# A nanobody against the helix-and-strand face of a RelE/ParE toxin

A glutamate projects from a helix of this bacterial type II toxin-antitoxin system RelE/ParE family toxin, placing a negative charge beside a patch of hydrophobic side chains. The starting nanobody lays its first binding loop, CDR1, across it.

Target sequence: MNNVKEYRVITTPTFEREMKKLLKRNPRAAEQTEQLLEFLKTDPYNRSGMRDIKKLTDVKEGEGQWRIRTGNYRVRYDIIGEEVVLHFVGHRR

Starting nanobody: QVQLQESGGGLVQAGGSLRLSCAASGSTFFLSDWTWYRQAPGKQREWVATMGRNGPAEYASSVEGRFTLSRDNAKNTVYLQMNSLKPEDTAVYYCNLDLFGVDYWGQGTQVTVSS

Here is the predicted structure of the unmutated complex.
């Protein structure tokens, strides 16, 4: 099998606002975070185990059940069909 | 910091072709929207084409079928392939990059199409 499934990565207004703030405050962190999200185009369930990803069982679908972490930041997202919906980015503390 | 460098403009006869490039320095952002605008002397700046983060490229009706926008993420560059050029395509072409609501602009590149 040579097929590679790709997901569309969709942003929300909240995610956009937080990334804009991060880009202005810490451009390197914004870059690193955004580059990590490219992984979600092919493996948002983390079937490869290559990333620090968790499914949060106490969160409703549509409110960011999944979390990927990079350094001091984390991004919450949902997987809906062939789309990955990015809900927000924040400092892990 | 992101900086844009346009290139590929010049003088060409009607019916000819040019390929414009817009290279972004610094990091690559895949969640980005790229837009070409143009402005002819004495006219308002006009939207030409947009490559959105999730959609296919979209074009102004005046250029659809003649211009093709493409993206090379490895080179952090977008291209505007301009075929079947007409004198009315004469303008300064500007590249715009939108990252999360922050706009970056190039200085523009002149395209002149002689009859």
């Amino acid at each position: 099998m040579n097929n590679v499934k790709e997901y569309r990565v969709i942003t929300t207004p909240t995610f956009e606002r937080e990334m804009k703030k991060l880009l202005k405050r810490n451009p390197r962190a914004a870059e690193q975070t955004e580059q990590l999200l490219e992984f979600l185009k092919t493996d948002p369930y983390n079937r490869s185990g290559m990333r620090d990803i968790k499914k949060l069982t106490d969160v409703k679908e549509g409110e960011g059940q999944w979390r990927i972490r990079t350094g001091n930041y984390r991004v919450r997202y949902d997987i809906i069909g062939e789309e990955v919906v990015l809900h927000f980015v924040g400092h892990r503390r | 910091q992101v900086q844009l460098q346009e290139s590929g403009g010049g003088l060409v006869q009607a019916g000819g072709s040019l390929r414009l490039s817009c290279a972004a320095s610094g990091s690559t952002f895949f969640l980005s929207d790229w837009t070409w605008y143009r402005q002819a002397p004495g006219k308002q700046r006009e939207w030409v084409a947009t490559m959105g983060r999730n959609g296919p490229a979209e074009y102004a009706s005046s250029v659809e079928g003649r211009f093709t926008l493409s993206r090379d993420n490895a080179k952090n560059t977008v291209y505007l392939q301009m075929n079947s050029l007409k004198p009315e395509d004469t303008a300064v072409y500007y590249c715009n990059l939108d990252l999360f609501g922050v706009d970056y602009w190039g200085q523009g590149t002149q395209v002149t199409v002689s009859s």

Numbering runs sequentially along each chain, without an antibody scheme. The glutamate, target E34, accepts hydrogen bonds from the CDR1 backbone, while CDR2 meets a strand and CDR3 rests on another helix. All structures are computed, and each outcome comes from comparing scores of predicted interfaces, with nothing measured. Each step edits the best design so far, called the reference.

## The three loops and their footholds

Step 1 makes the binder edits F30→L/N54→T/F100→P. F30 lies against target V9, E34, L37, E38 and K41, N54 hydrogen-bonds to the target's V9 backbone, and F100 covers target M19 and K20. The modelled interface deteriorates sharply. No reliable pose emerges, perhaps because two aromatic contacts disappear together.

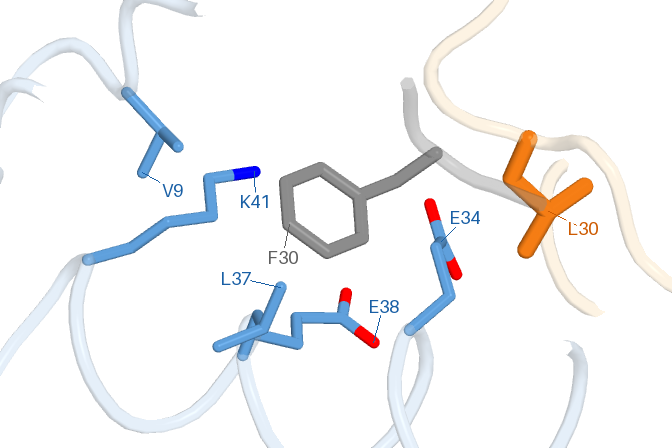
F30→L overlaid on the reference pose, with the old side chain gray, the new one orange, and target V9, E34, L37, E38 and K41 blue. In every panel, a dashed line is a polar contact in that particular model; the text goes by what most predictions agree on, which may be fewer bonds.

Step 2 tries F29→G/N54→D/F100→Y, replacing the ring against target E31 and E34, the amide at the strand, and the ring on target M19 and K20. Predicted binding is essentially unchanged, and the reference stays. D54 forms a salt bridge with target R8, and Y100 adds a hydrogen bond to target E34. However, G29 only grazes that glutamate, and binder F30 and L31 lose their backbone bonds to it, so gains and losses may cancel.

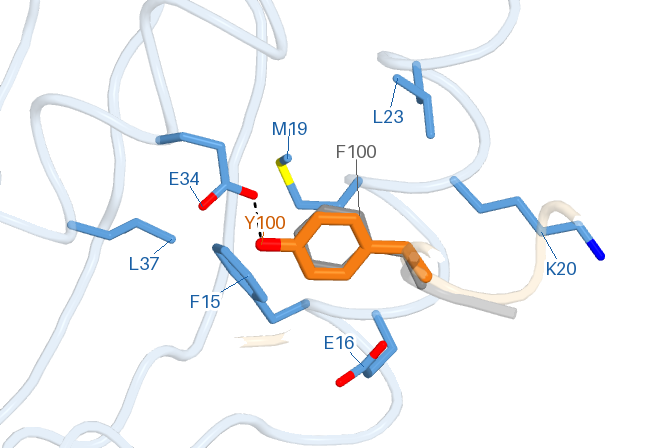
F100→Y among target M19, K20, L23 and E34.

In step 3, S27→G/G101→R alters a serine hydrogen-bonded to target E31 and a glycine that brushes target K20. The variant is far inferior by the score. Its placement is uncertain; losing the hydroxyl or bringing arginine near a lysine could each be responsible.

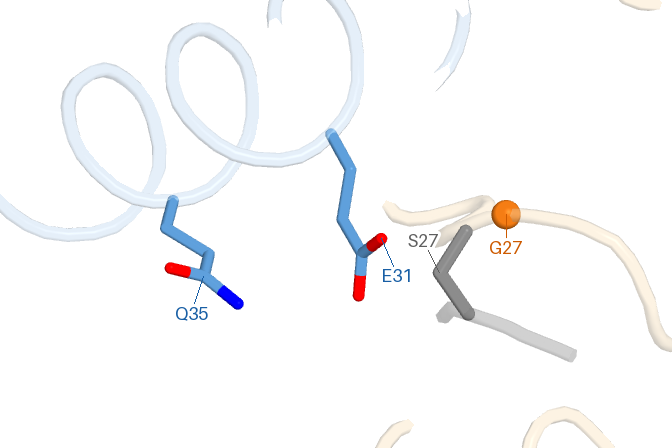
S27→G beside target E31 and Q35.

Step 4 combines T28→V/L31→W/R53→I. T28 skims target E34 and Q35, L31 sits against target V9, T11 and E34, and R53 hydrogen-bonds to target T11 and pairs with target E16. Predicted binding is much weaker, with no dependable pose. Isoleucine cannot reproduce arginine's polar contacts, and tryptophan may crowd the leucine's site.

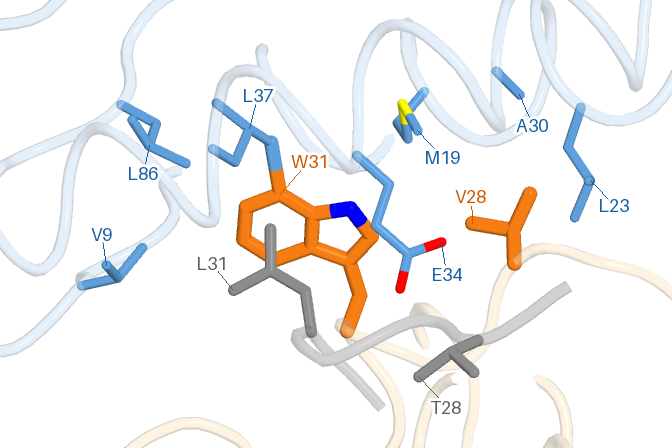
L31→W and T28→V with target V9, M19, E34 and L37.

Step 5, N54→L/F100→I/V102→W, changes the strand-bound amide, the ring on target M19 and K20, and a valine against target K20 and L23. The modelled interface deteriorates greatly, leaving the docking unresolved. Plausibly the strand hydrogen bond is missed, or the reshaped CDR3 fits the helix poorly.

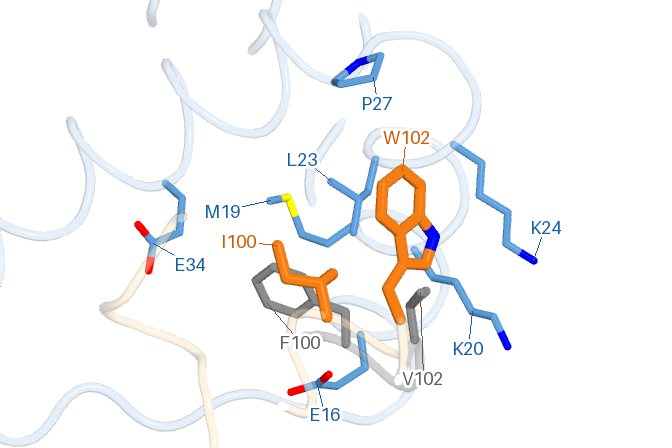
F100→I and V102→W overlaid on the reference pose near target M19, K20, L23 and K24.

Step 6 pairs L31→G/N54→S, at two residues that meet target V9, through packing and a hydrogen bond respectively. By the score, the result is far inferior. The binder cannot be placed with confidence, possibly because glycine removes hydrophobic contact and loosens the loop, while serine has less reach than asparagine.

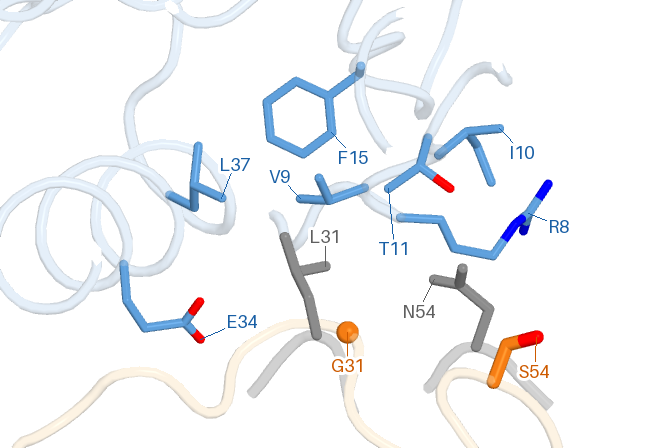
L31→G and N54→S with target R8, V9, T11 and E34.

## Between the two helices

Step 7 introduces F29→Y/L31→A/F100→H. Binder F29 and L31 both lean on target E34, and F100 on target M19 and K20. Predicted binding becomes far weaker, and no trustworthy pose remains. Alanine and histidine both offer less hydrophobic surface than the residues they replace, a possible cause.

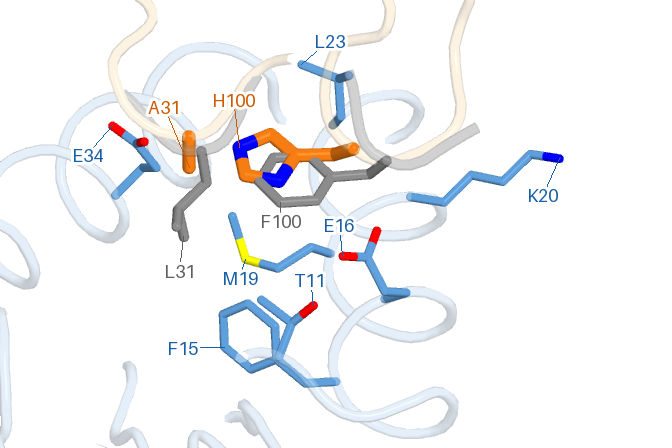
F100→H and L31→A overlaid on the reference pose near target T11, M19, K20 and E34.

Step 8 introduces T28→I/F29→G/F100→W. T28 lies at the edge of target E34 and Q35, F29 against target E31 and E34, and F100 on target M19 and K20. The modelled interface improves, and all three edits enter the reference.

W100 keeps the old contacts, extends to target T11, F15, E16, L23 and L37, and hydrogen-bonds to target E34. The G29 backbone also bonds to that glutamate, while I28 only skims it and F30 lets go of it. Tryptophan is the likeliest contributor, since its broad ring can span both helices while its NH serves the carboxylate, but the edit is not tested alone.

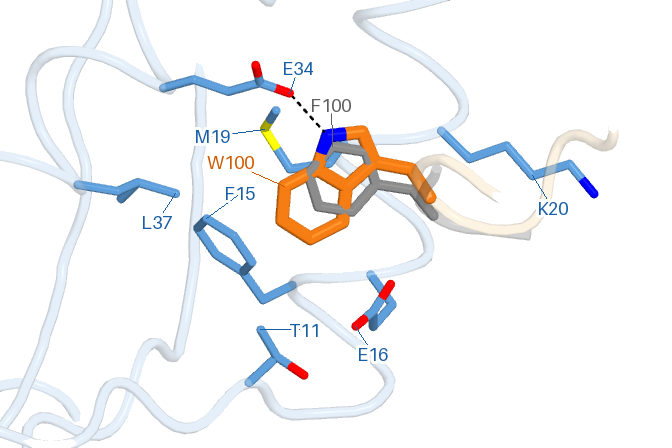
F100→W among target T11, F15, M19, E34 and L37.

Step 9 applies G29→R/F30→R/W100→L to the glycine bonded to target E34, the ring on target V9, L37, E38 and K41, and the indole between the helices. This design is far inferior by the score and has no settled pose. Leucine lacks the indole's breadth and donor, and arginine probably suits F30's partly hydrophobic site poorly.

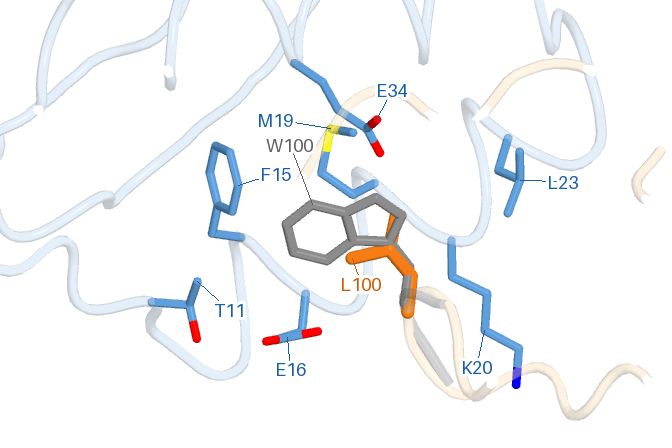
W100→L overlaid on the reference pose near target F15, M19, L23 and E34.

Step 10 applies S32→V/L99→R/V102→I. S32 has no stable partner on the target, L99 touches target L23, and V102 touches target K20 and L23. Predicted binding is stronger, and this variant becomes the reference.

R99 still rests on target L23 and adds a salt bridge to target E34, which loses its bond to the binder's G29 backbone. I102 extends to target K24, while V32 makes no lasting contact. Arginine seems suited to this mixed surface, offering a hydrocarbon stem to leucine and a charged tip to glutamate, though the larger isoleucine may share the credit.

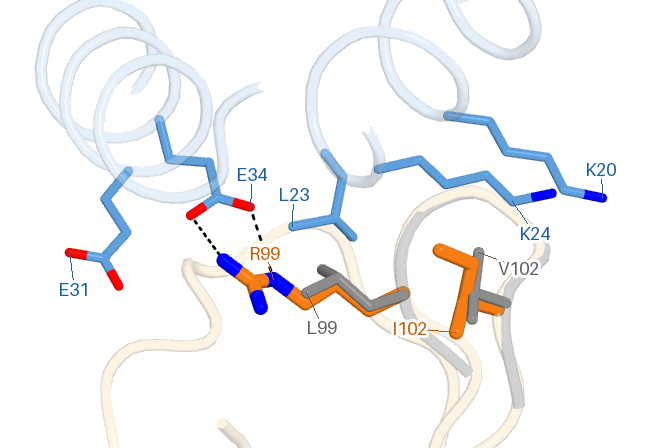
V102→I and L99→R with target K20, L23, K24 and E34.

## The strand edge

Step 11 tests F30→E/N54→K/Y104→L. F30 occupies its site by target L37 and E38, N54 touches target R8 and bonds to the V9 backbone, and Y104 grazes target L23. The modelled interface deteriorates severely, with no credible pose. Charge repulsion is a reasonable suspect, since glutamate would approach target E38 and lysine target R8.

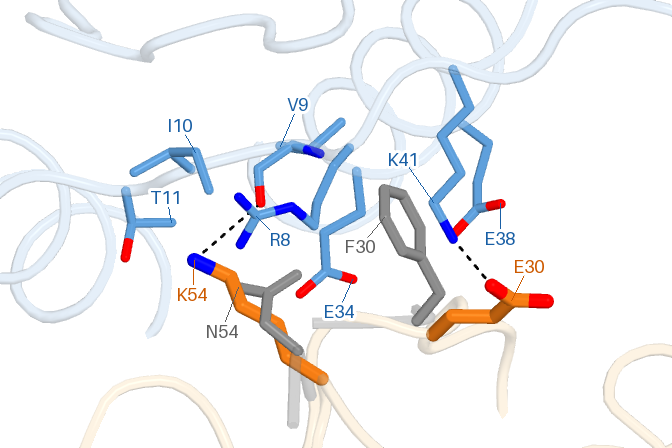
F30→E and N54→K with target R8, V9, E38 and K41.

Step 12 tests N54→D/E58→K, changing the amide at target R8 and V9 and a glutamate with no persistent target contact. The variant is superior by the score, and both edits are carried forward. D54 trades the backbone hydrogen bond for a salt bridge with target R8, while K58 finds no steady partner. Charge pairing may explain the gain, but the same bridge accompanies no net change in step 2, so the surrounding edits, including K58, may matter.

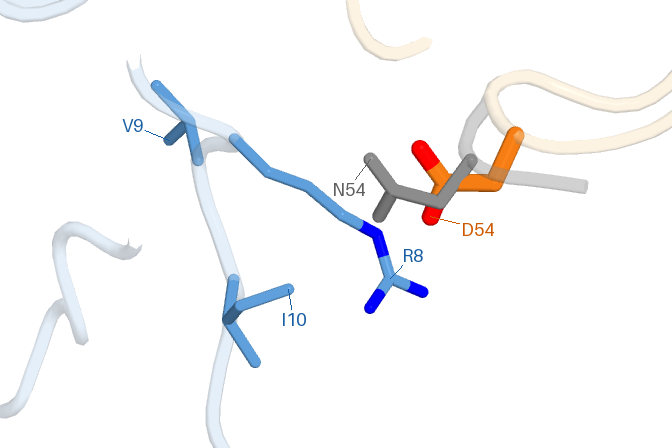
N54→D beside target R8, V9 and I10.

## The rim and the aromatic core

Step 13, I28→G/Y104→H, alters residues that only brush target E34 and L23, respectively. Predicted binding is much weaker. G28 still skims the glutamate, H104 has no regular contact, and binder D54 loses its bridge to target R8. The local contacts do not explain so large an effect; a change in loop shape might.

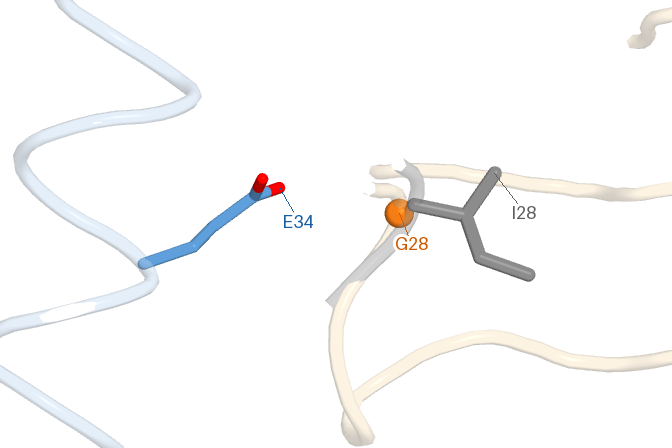
I28→G beside target E34.

Step 14, I28→L/W100→H/Y104→S, changes the same peripheral residues along with the indole that spans the helices. The modelled interface deteriorates markedly. H100 hydrogen-bonds to target E16 and E34 and still touches target M19 and L23, but no longer reaches target T11, F15 or L37. L28 remains marginal and S104 has no steady contact. Hydrogen bonds apparently cannot replace broad packing, although the rim edits may also contribute.

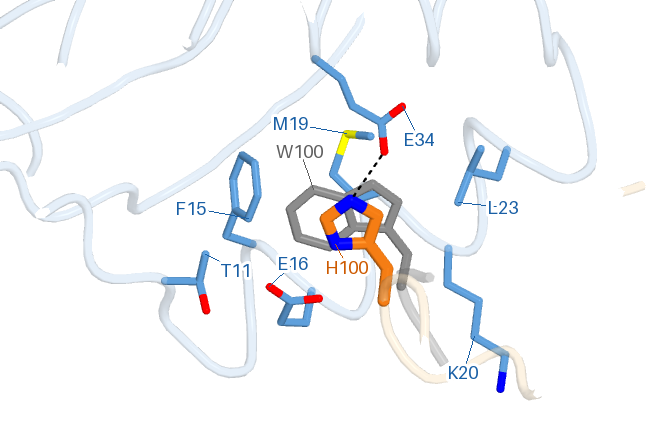
W100→H among target F15, E16, M19, L23 and E34.

In step 15, I28→D/G29→K/W100→L replaces two residues lightly touching target E34 and the indole hydrogen-bonded to it. By the score the design is far inferior, and its position on the target is unclear. As in step 9, leucine probably underfills the tryptophan's site, and aspartate may also repel the glutamate.

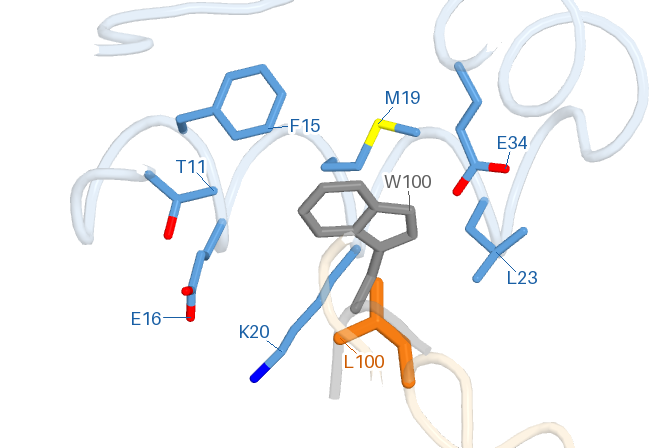
W100→L among target T11, F15, M19 and E34.

Step 16 makes S27→K/F30→L/R99→S. S27 touches target E31, F30 lies on target V9, L37, E38 and K41, and R99 links target L23 and E34. Predicted binding is far weaker. K27 gains a salt bridge to target E31, but L30 meets target E34 and Q35 instead of the ring's partners, S99 scarcely reaches target L23, and D54 parts from target R8. The new charge pair seems unable to offset the lost packing and bridges.

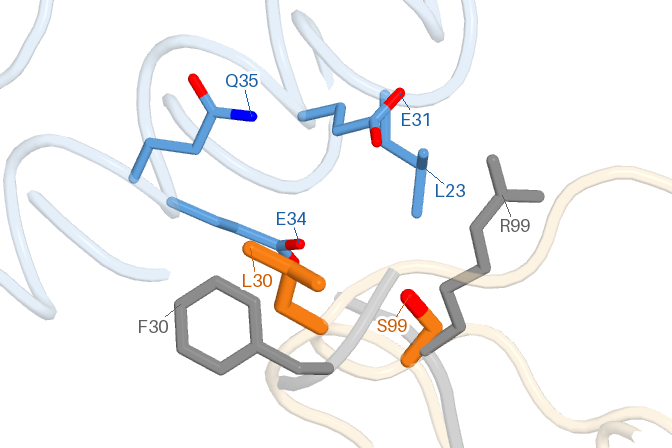
F30→L and R99→S, with the old binder overlaid on the new pose, near target L23, E31, E34 and Q35.

## The whole interface

The best design is the reference from step 12, carrying T28→I/F29→G/S32→V/N54→D/E58→K/L99→R/F100→W/V102→I. It is far superior to the start by the score, and its interface is predicted with moderate confidence.

Final nanobody: QVQLQESGGGLVQAGGSLRLSCAASGSIGFLVDWTWYRQAPGKQREWVATMGRDGPAKYASSVEGRFTLSRDNAKNTVYLQMNSLKPEDTAVYYCNLDRWGIDYWGQGTQVTVSS

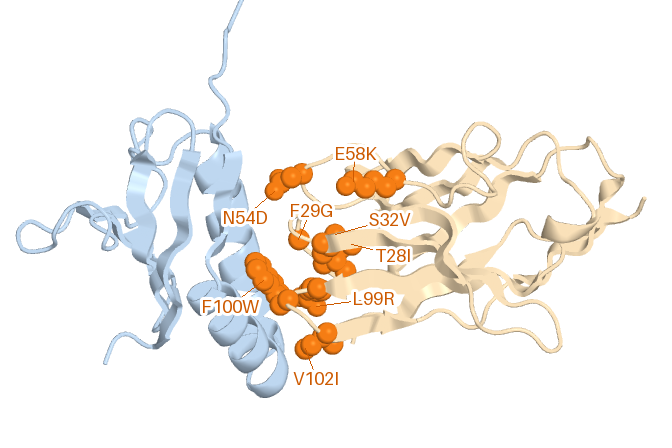
The final complex, with the target pale blue, the binder pale orange, and side chains that differ from the start as orange spheres.

The predictions favor two aromatic anchors on the binder: tryptophan at 100, spanning the helices and donating a hydrogen bond to target E34, and phenylalanine at 30, against target V9, L37, E38 and K41. Around these they favor complementary charges, with binder R53 facing target E16, binder D54 facing target R8, and binder R99 facing target E34. An aliphatic side chain at 102 covers target K20, L23 and K24, and serine at 27 rests on target E31.

Because the edits come in groups, the warnings are inferences. The predictions argue against smaller or nonaromatic replacements for either anchor, charge at binder position 30, and lysine opposite target R8. They also favor keeping binder L31, I28 and Y104, whose few contacts in the final model may understate their role in shaping the loops.